User: The target is the MmpS family membrane protein from Chitinophaga.

Target sequence: MKLSQKLLLLSTLLLALFFTACKGKKDDPAPSGHKVKFKAIATAGSKITNTQFGASGGEVTSASNLNVTTWESPEVTYPGNVVSVYLGVGGDGKDANAVLKAQIYVDGVLKKESVTTGTVFIANVIYTF

Starting binder sequence: DEEDEEKIIELLEKYYRSLIELAELMRESGDPELYEEEYLRAQTNYNIAMDVLRRRREEKEQQ

Here is the predicted structure of the unmutated complex.
Amino acid sequence: MKLSQKLLLLSTLLLALFFTACKGKKDDPAPSGHKVKFKAIATAGSKITNTQFGASGGEVTSASNLNVTTWESPEVTYPGNVVSVYLGVGGDGKDANAVLKAQIYVDGVLKKESVTTGTVFIANVIYTF
Amino acid sequence: DEEDEEKIIELLEKYYRSLIELAELMRESGDPELYEEEYLRAQTNYNIAMDVLRRRREEKEQQ
Repeated sequence: MKLSQKLLLLSTLLLALFFTACKGKKDDPAPSGHKVKFKAIATAGSKITNTQFGASGGEVTSASNLNVTTWESPEVTYPGNVVSVYLGVGGDGKDANAVLKAQIYVDGVLKKESVTTGTVFIANVIYTF
Repeated sequence: DEEDEEKIIELLEKYYRSLIELAELMRESGDPELYEEEYLRAQTNYNIAMDVLRRRREEKEQQ
């Protein structure tokens, strides 16, 4: 590969990064922010009993006394200046091999997942923007 | 036995509480961006763990 082709490829990559940075800077945190949904999925026979979620510096939204195998939050729109969002999930695995997945979706895309195994579910997952 | 189990629960509670305290001290030491994720993790783990462990203890007592 000739030197000029490497420089062109590098320039194209730098332009893409610069373009992305300029767009983000021009569009300061707007009302549309980040659309976040939280999910938890456990092995059949297990139960999710507690959840809590929110954004750094914000109020916690909690649910307790749940008895479900899968759970999801409403979609929440967070301001664009929010640094992180988090999910905590508690419950009981049906046996030592039971699995709990705790998930954070941003704008419909799975961004972070935590996987926990065993009879005691204590899970958290954090996504930093 | 039951005494050992209660001691394990107590140690877990102290462990998570210590993680929160450490994260708070690191966050206050002057670089919150560096430790913000660790603080959230410790706080969330503590809250969920306490809810789960207390509920499981109550269920055993009803046995």

Expert: All the structures and binding outcomes that follow are computed predictions, and none is a measurement.

User: True or false: A49→S together with E59→V weakens the binder's hold on the target.

Expert: True, it is predicted to weaken. The binder's A49 rests against the target's I122, while its E59 forms a salt bridge with the target's K47. Serine puts a polar group beside a hydrophobic side chain, and valine cannot pair with lysine. Either could hurt, but this candidate has no reliable pose and the two effects cannot be separated. The starting design stays.

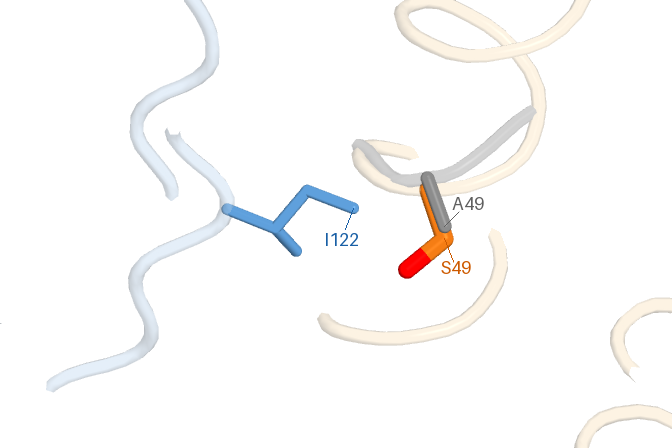
The binder's A49→S beside the target's I122, with the old side chain in gray, the new one in orange and target residues in blue. Here and below, any dashes link polar atoms that lie close in one sampled model; the text goes by what most predictions agree on, which may be fewer bonds.

User: Does T44→I undermine what the starting design already does well?

Expert: No, it is predicted to build on it. Threonine touches only the target's N124, whereas isoleucine also reaches Y86 and I126. A larger, nonpolar side chain probably covers this patch of strands better. The binder's first helix also picks up the target's T119 and V120, though its E37 loses a hydrogen bond to the target's T128. T44→I is carried forward.

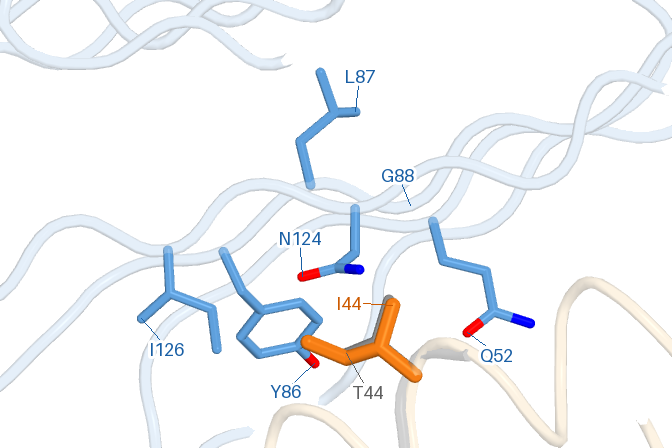
T44→I with the target's Y86, N124 and I126.

User: Is R41→S bad news for binding?

Expert: No, the prediction is good news. Arginine lies against the target's I126, and serine trades that contact for a hydrogen bond to the target's N124. The binder's N45 also moves its packing from N124 to I122. A short hydroxyl side chain seems to suit this spot better than a long charged one, and S41 is kept.

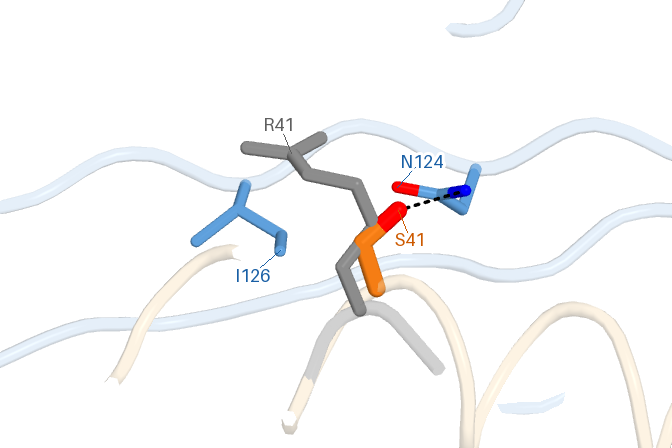
R41→S near the target's N124 and I126.

User: Could E37→F weaken the interaction?

Expert: Yes, it is expected to weaken it greatly. Glutamate sits against the target's I126, which might seem an inviting partner for an aromatic ring, yet this candidate finds no dependable pose. The ring may be too bulky, or the charge may matter, but the contacts cannot settle that. E37 stays.

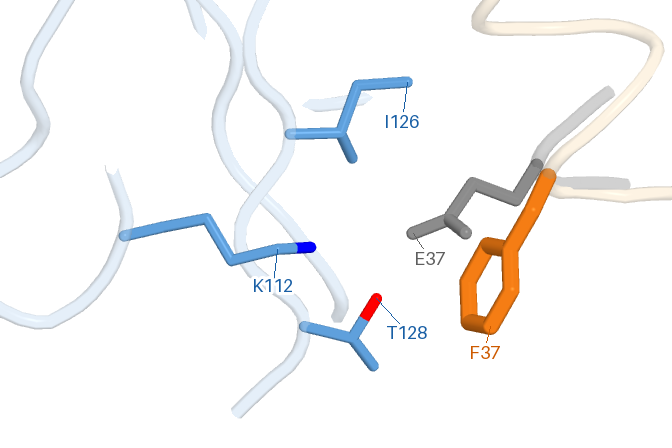
E37→F laid onto the earlier design's pose, with the target's K112, I126 and T128.

User: True or false: V52→L makes this a weaker binder.

Expert: False, it is modelled as a stronger one. Valine contacts the target's G90, while leucine reaches both G90 and I122. Glycine has no side chain, so it plausibly leaves room for a longer hydrophobic partner. A few contacts disappear, including the one from the binder's A49 to I122, but L52 joins the best design so far.

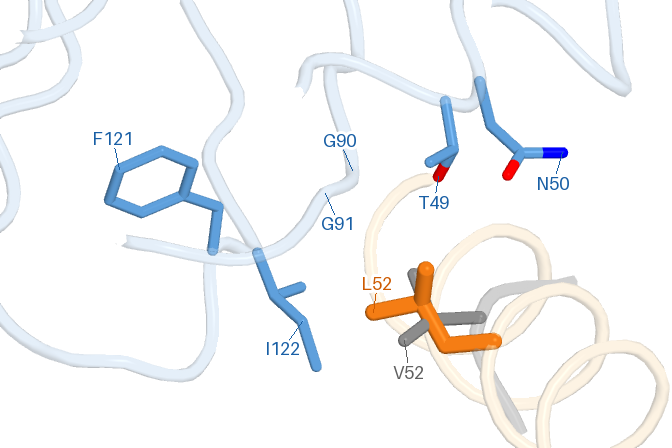
V52→L with the target's G90 and I122.

User: Does I48→F undermine the best design so far?

Expert: Yes, and severely, according to the prediction. Isoleucine nestles among the target's Q52, G88, V89 and I122, in the middle of the interface. With phenylalanine, no trustworthy pose emerges. A broad, rigid ring probably cannot fit where the binder's helix lies so close to the strands. I48 is retained.

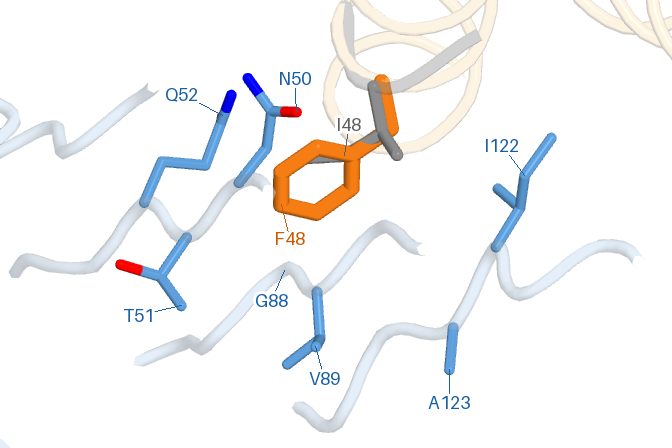
I48→F laid onto the earlier design's pose, among the target's Q52, G88, V89 and I122.

User: Is the pair N45→D and R56→Y bad news for binding?

Expert: Yes, very bad news in the model. Aspartate preserves asparagine's contact with the target's I122 and its hydrogen bond to N124, though it adds a charge. Tyrosine turns arginine's salt bridge with the target's D92 into a hydrogen bond, and the binder's first helix lets go of T119 and V120. The lost charge pair is a suspect, but this candidate cannot assign blame. Neither substitution is kept.

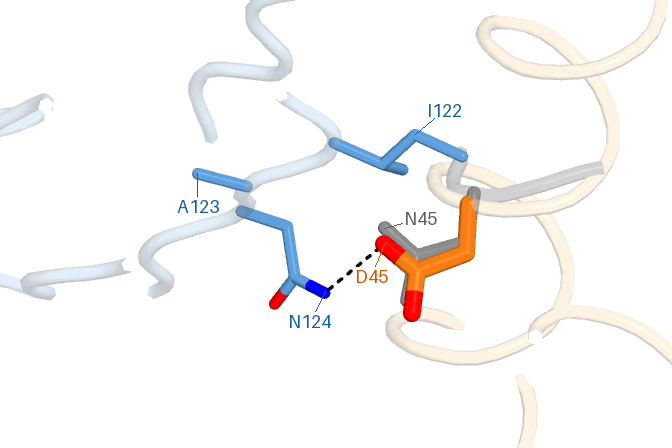
N45→D beside the target's I122, A123 and N124.

User: Could D4→R weaken the interaction?

Expert: Unlikely; predicted binding stays similar. The binder's D4 has no lasting contact with the target, and arginine only grazes the target's T119. With so little contact either way, reversing the charge seems to matter little in this pose. D4 remains.

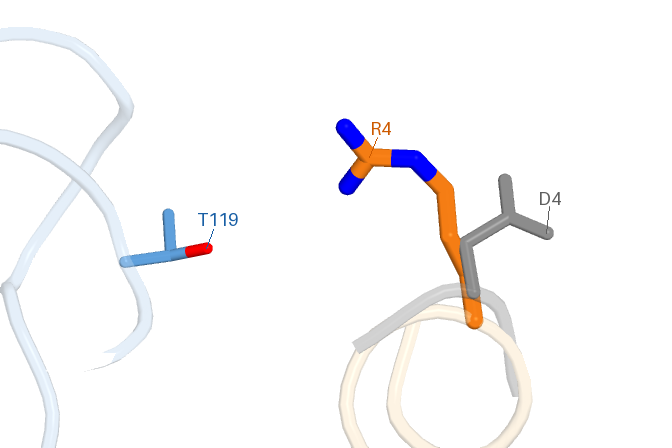
D4→R near the target's T119.

User: True or false: combining E5→D with R55→F weakens binding.

Expert: False, binding is predicted to strengthen. Arginine touches the target's T49 and pairs with D92, but also sits near the like charge of K47. Phenylalanine gives up both charge interactions and lies across the target's T49, N50, S64 and N65.

The shorter D5 loses the contacts that E5 makes with the target's T119 and V120. The pose shifts, the binder's D4 takes those over, and its I8 replaces I9 against V120, while its L52 leaves G90 and I122. Credit cannot be divided from this candidate, and both substitutions go forward.

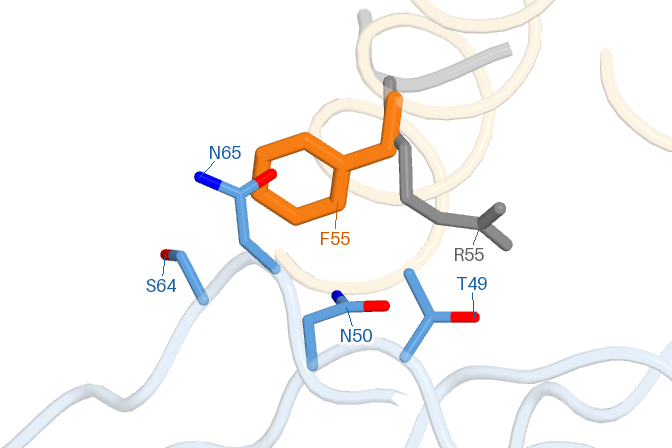
R55→F with the target's T49, N50, S64 and N65, the old binder laid onto the new pose.

User: Do L11→Y and I48→M together undermine the best design so far?

Expert: Yes, the computed loss is large. The binder's L11 only brushes the target's I122, and tyrosine makes no stable target contact. Methionine keeps most of isoleucine's neighbours but loses I122 and a backbone hydrogen bond to the target's N50. On the binder's first helix, D5 and I9 replace D4 and I8 at the interface. Either substitution could be responsible, and both are dropped.

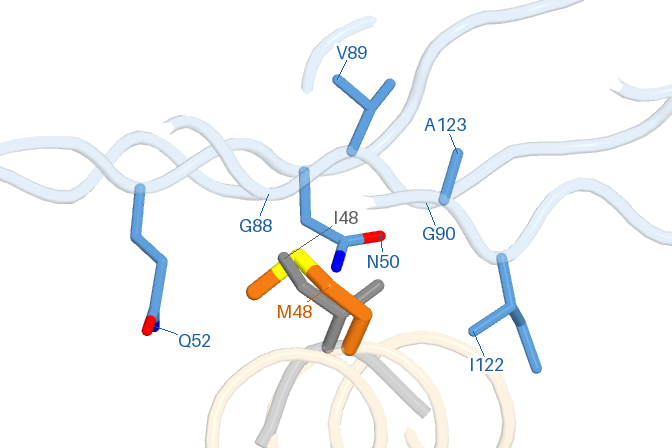
I48→M among the target's N50, Q52, G88, V89 and I122.

User: Is R56→Y by itself bad news for binding?

Expert: Yes, predicted binding falls sharply. Tyrosine touches the target's D92 and hydrogen-bonds to it, but cannot replace arginine's positive charge. The pose shifts, and the binder's D4 and Y15 lose their target contacts. The salt bridge therefore looks like an important anchor, and losing it could account for the earlier result with N45→D. R56 stays.

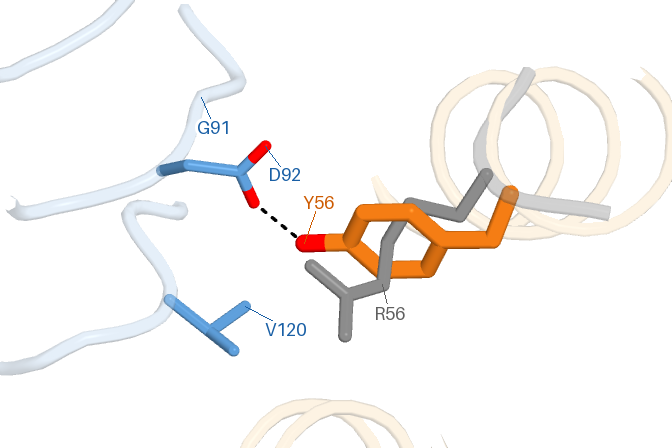
R56→Y with the target's G91, D92 and V120.

User: Could I48→M alone weaken the interaction?

Expert: Unlikely; it is expected to stay about the same. Methionine loses the target's I122 but retains T51, Q52, G88 and V89, along with the backbone hydrogen bond to N50. Its flexible chain apparently adapts where a ring cannot. This points to L11→Y, alone or in combination, as the cause of the earlier drop, though the contacts do not show why. With no gain, I48 is kept.

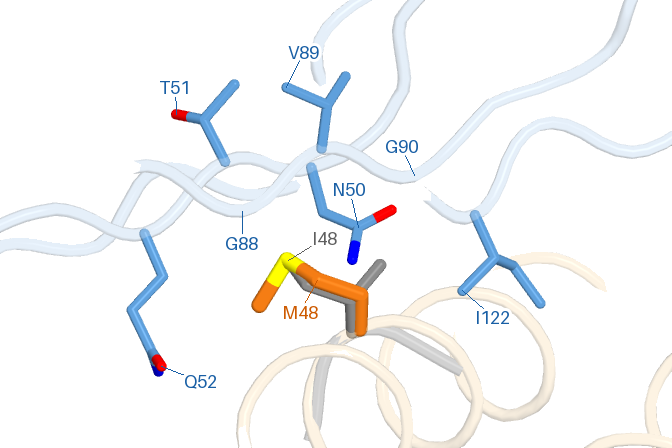
I48→M with the target's N50, T51, Q52, G88, V89 and I122.

User: True or false: reverting with F55→R makes the binder weaker.

Expert: True, it is predicted to be weaker. Arginine regains the salt bridge to the target's D92, but returns to the vicinity of K47 and gives up N50, S64 and N65. The pose shifts as well. Since D5 is still present, this isolates a benefit from phenylalanine, probably through broader packing without charge repulsion. F55 stays.

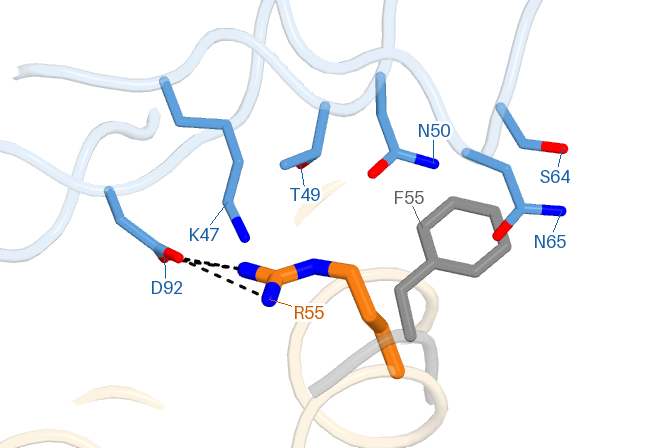
F55→R with the target's K47, T49, N50, S64, N65 and D92.

User: Does D51→L undermine the best design so far?

Expert: Yes, the model has it binding less well. Aspartate scarcely meets the target's N50, whereas leucine presses against it. However, the binder's I48 loses its backbone hydrogen bond to N50, and its L52 loses the target's T49. Hydrophobic bulk beside this polar residue seems to disturb more useful contacts, so D51 remains.

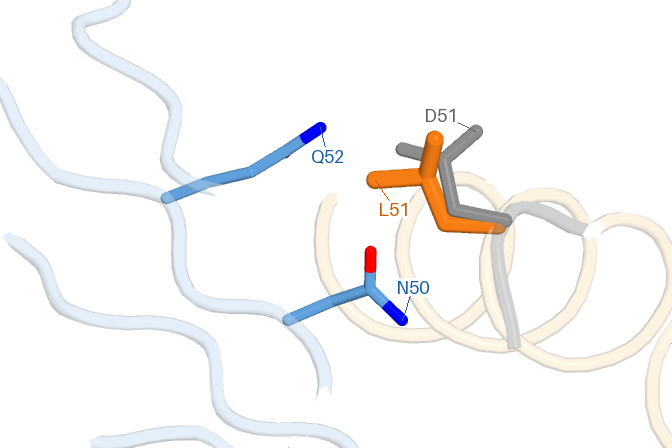
D51→L near the target's N50 and Q52.

User: Is D4→R bad news for binding in the current design?

Expert: Yes, this time predicted binding declines. D4 now hydrogen-bonds to the target's T119 and rests on V120, while arginine merely skims T119. The pose shifts, and although the binder's D5 and I9 step in, its I8, Y15 and A49 lose contacts. The substitution probably costs more than before because D4 has become part of the interface. It is not adopted.

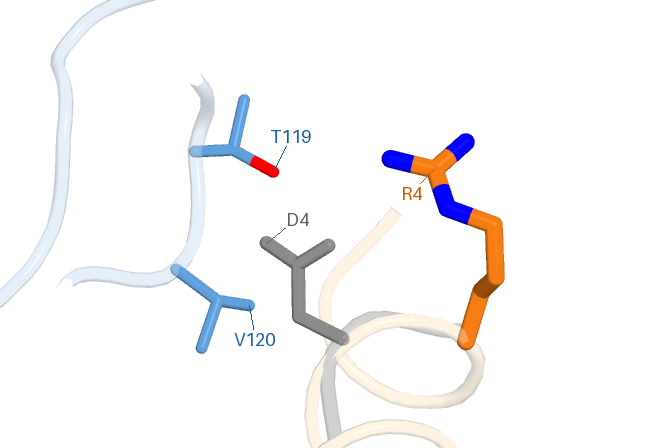
D4→R beside the target's T119 and V120.

User: Could E36→A weaken the interaction?

Expert: Unlikely; computed binding hardly changes. Neither glutamate nor alanine makes a lasting contact with the target here, so there appears to be little to gain or lose. E36 is left in place.

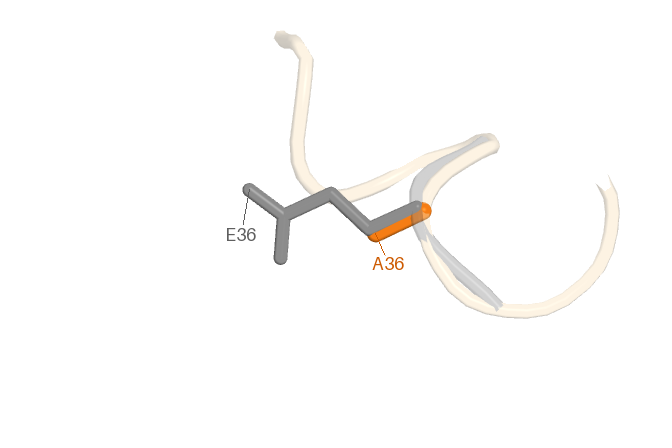
E36→A, with no target residue close enough to be drawn.

User: Which design comes out best overall?

Expert: The one carrying E5→D, R41→S, T44→I, V52→L and R55→F. It is predicted to bind far better than the starting design, with a confidently modelled interface.

Final binder sequence: DEEDDEKIIELLEKYYRSLIELAELMRESGDPELYEEEYLSAQINYNIAMDLLRFRREEKEQQ

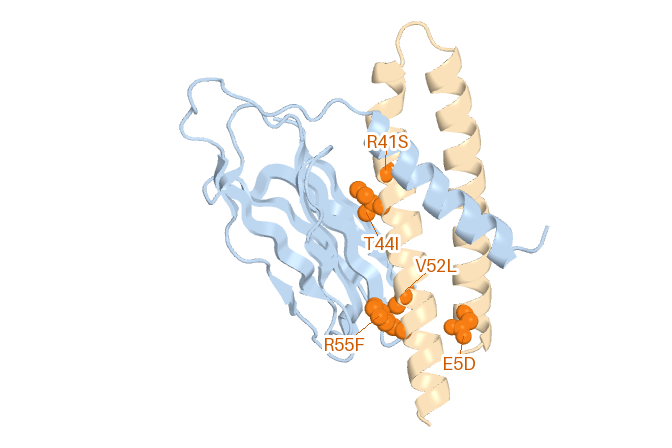
The whole final complex, with the target in pale blue, the binder in pale orange and side chains that differ from the start as orange spheres.

User: What does this target want from a binder?

Expert: The predictions favor a helix lying along the target's strands, with nonpolar, nonaromatic side chains at its centre. That means isoleucine at binder position 44 against the target's Y86, N124 and I126, isoleucine or methionine at 48 over G88 and V89, and leucine at 52, which ends up against T49 and G91.

Around that core, they favor a small hydrogen-bonding serine at 41 for the target's N124, phenylalanine at 55 across T49, N50, S64 and N65, and a positive arginine at 56 for D92. The binder's first helix adds D4 and I8 at the target's T119 and V120. The binder's Y16, L19, Q43, Y46 and M50 also meet a hydrophobic target helix, though no substitution probes them.

The predictions argue against phenylalanine at binder positions 37 and 48, tyrosine at 56, leucine at 51, and arginine at 55 or, once D4 engages the target, at 4. With less certainty, because they change only in pairs, they also favor keeping the binder's L11, its A49 against I122 and its E59 paired with K47.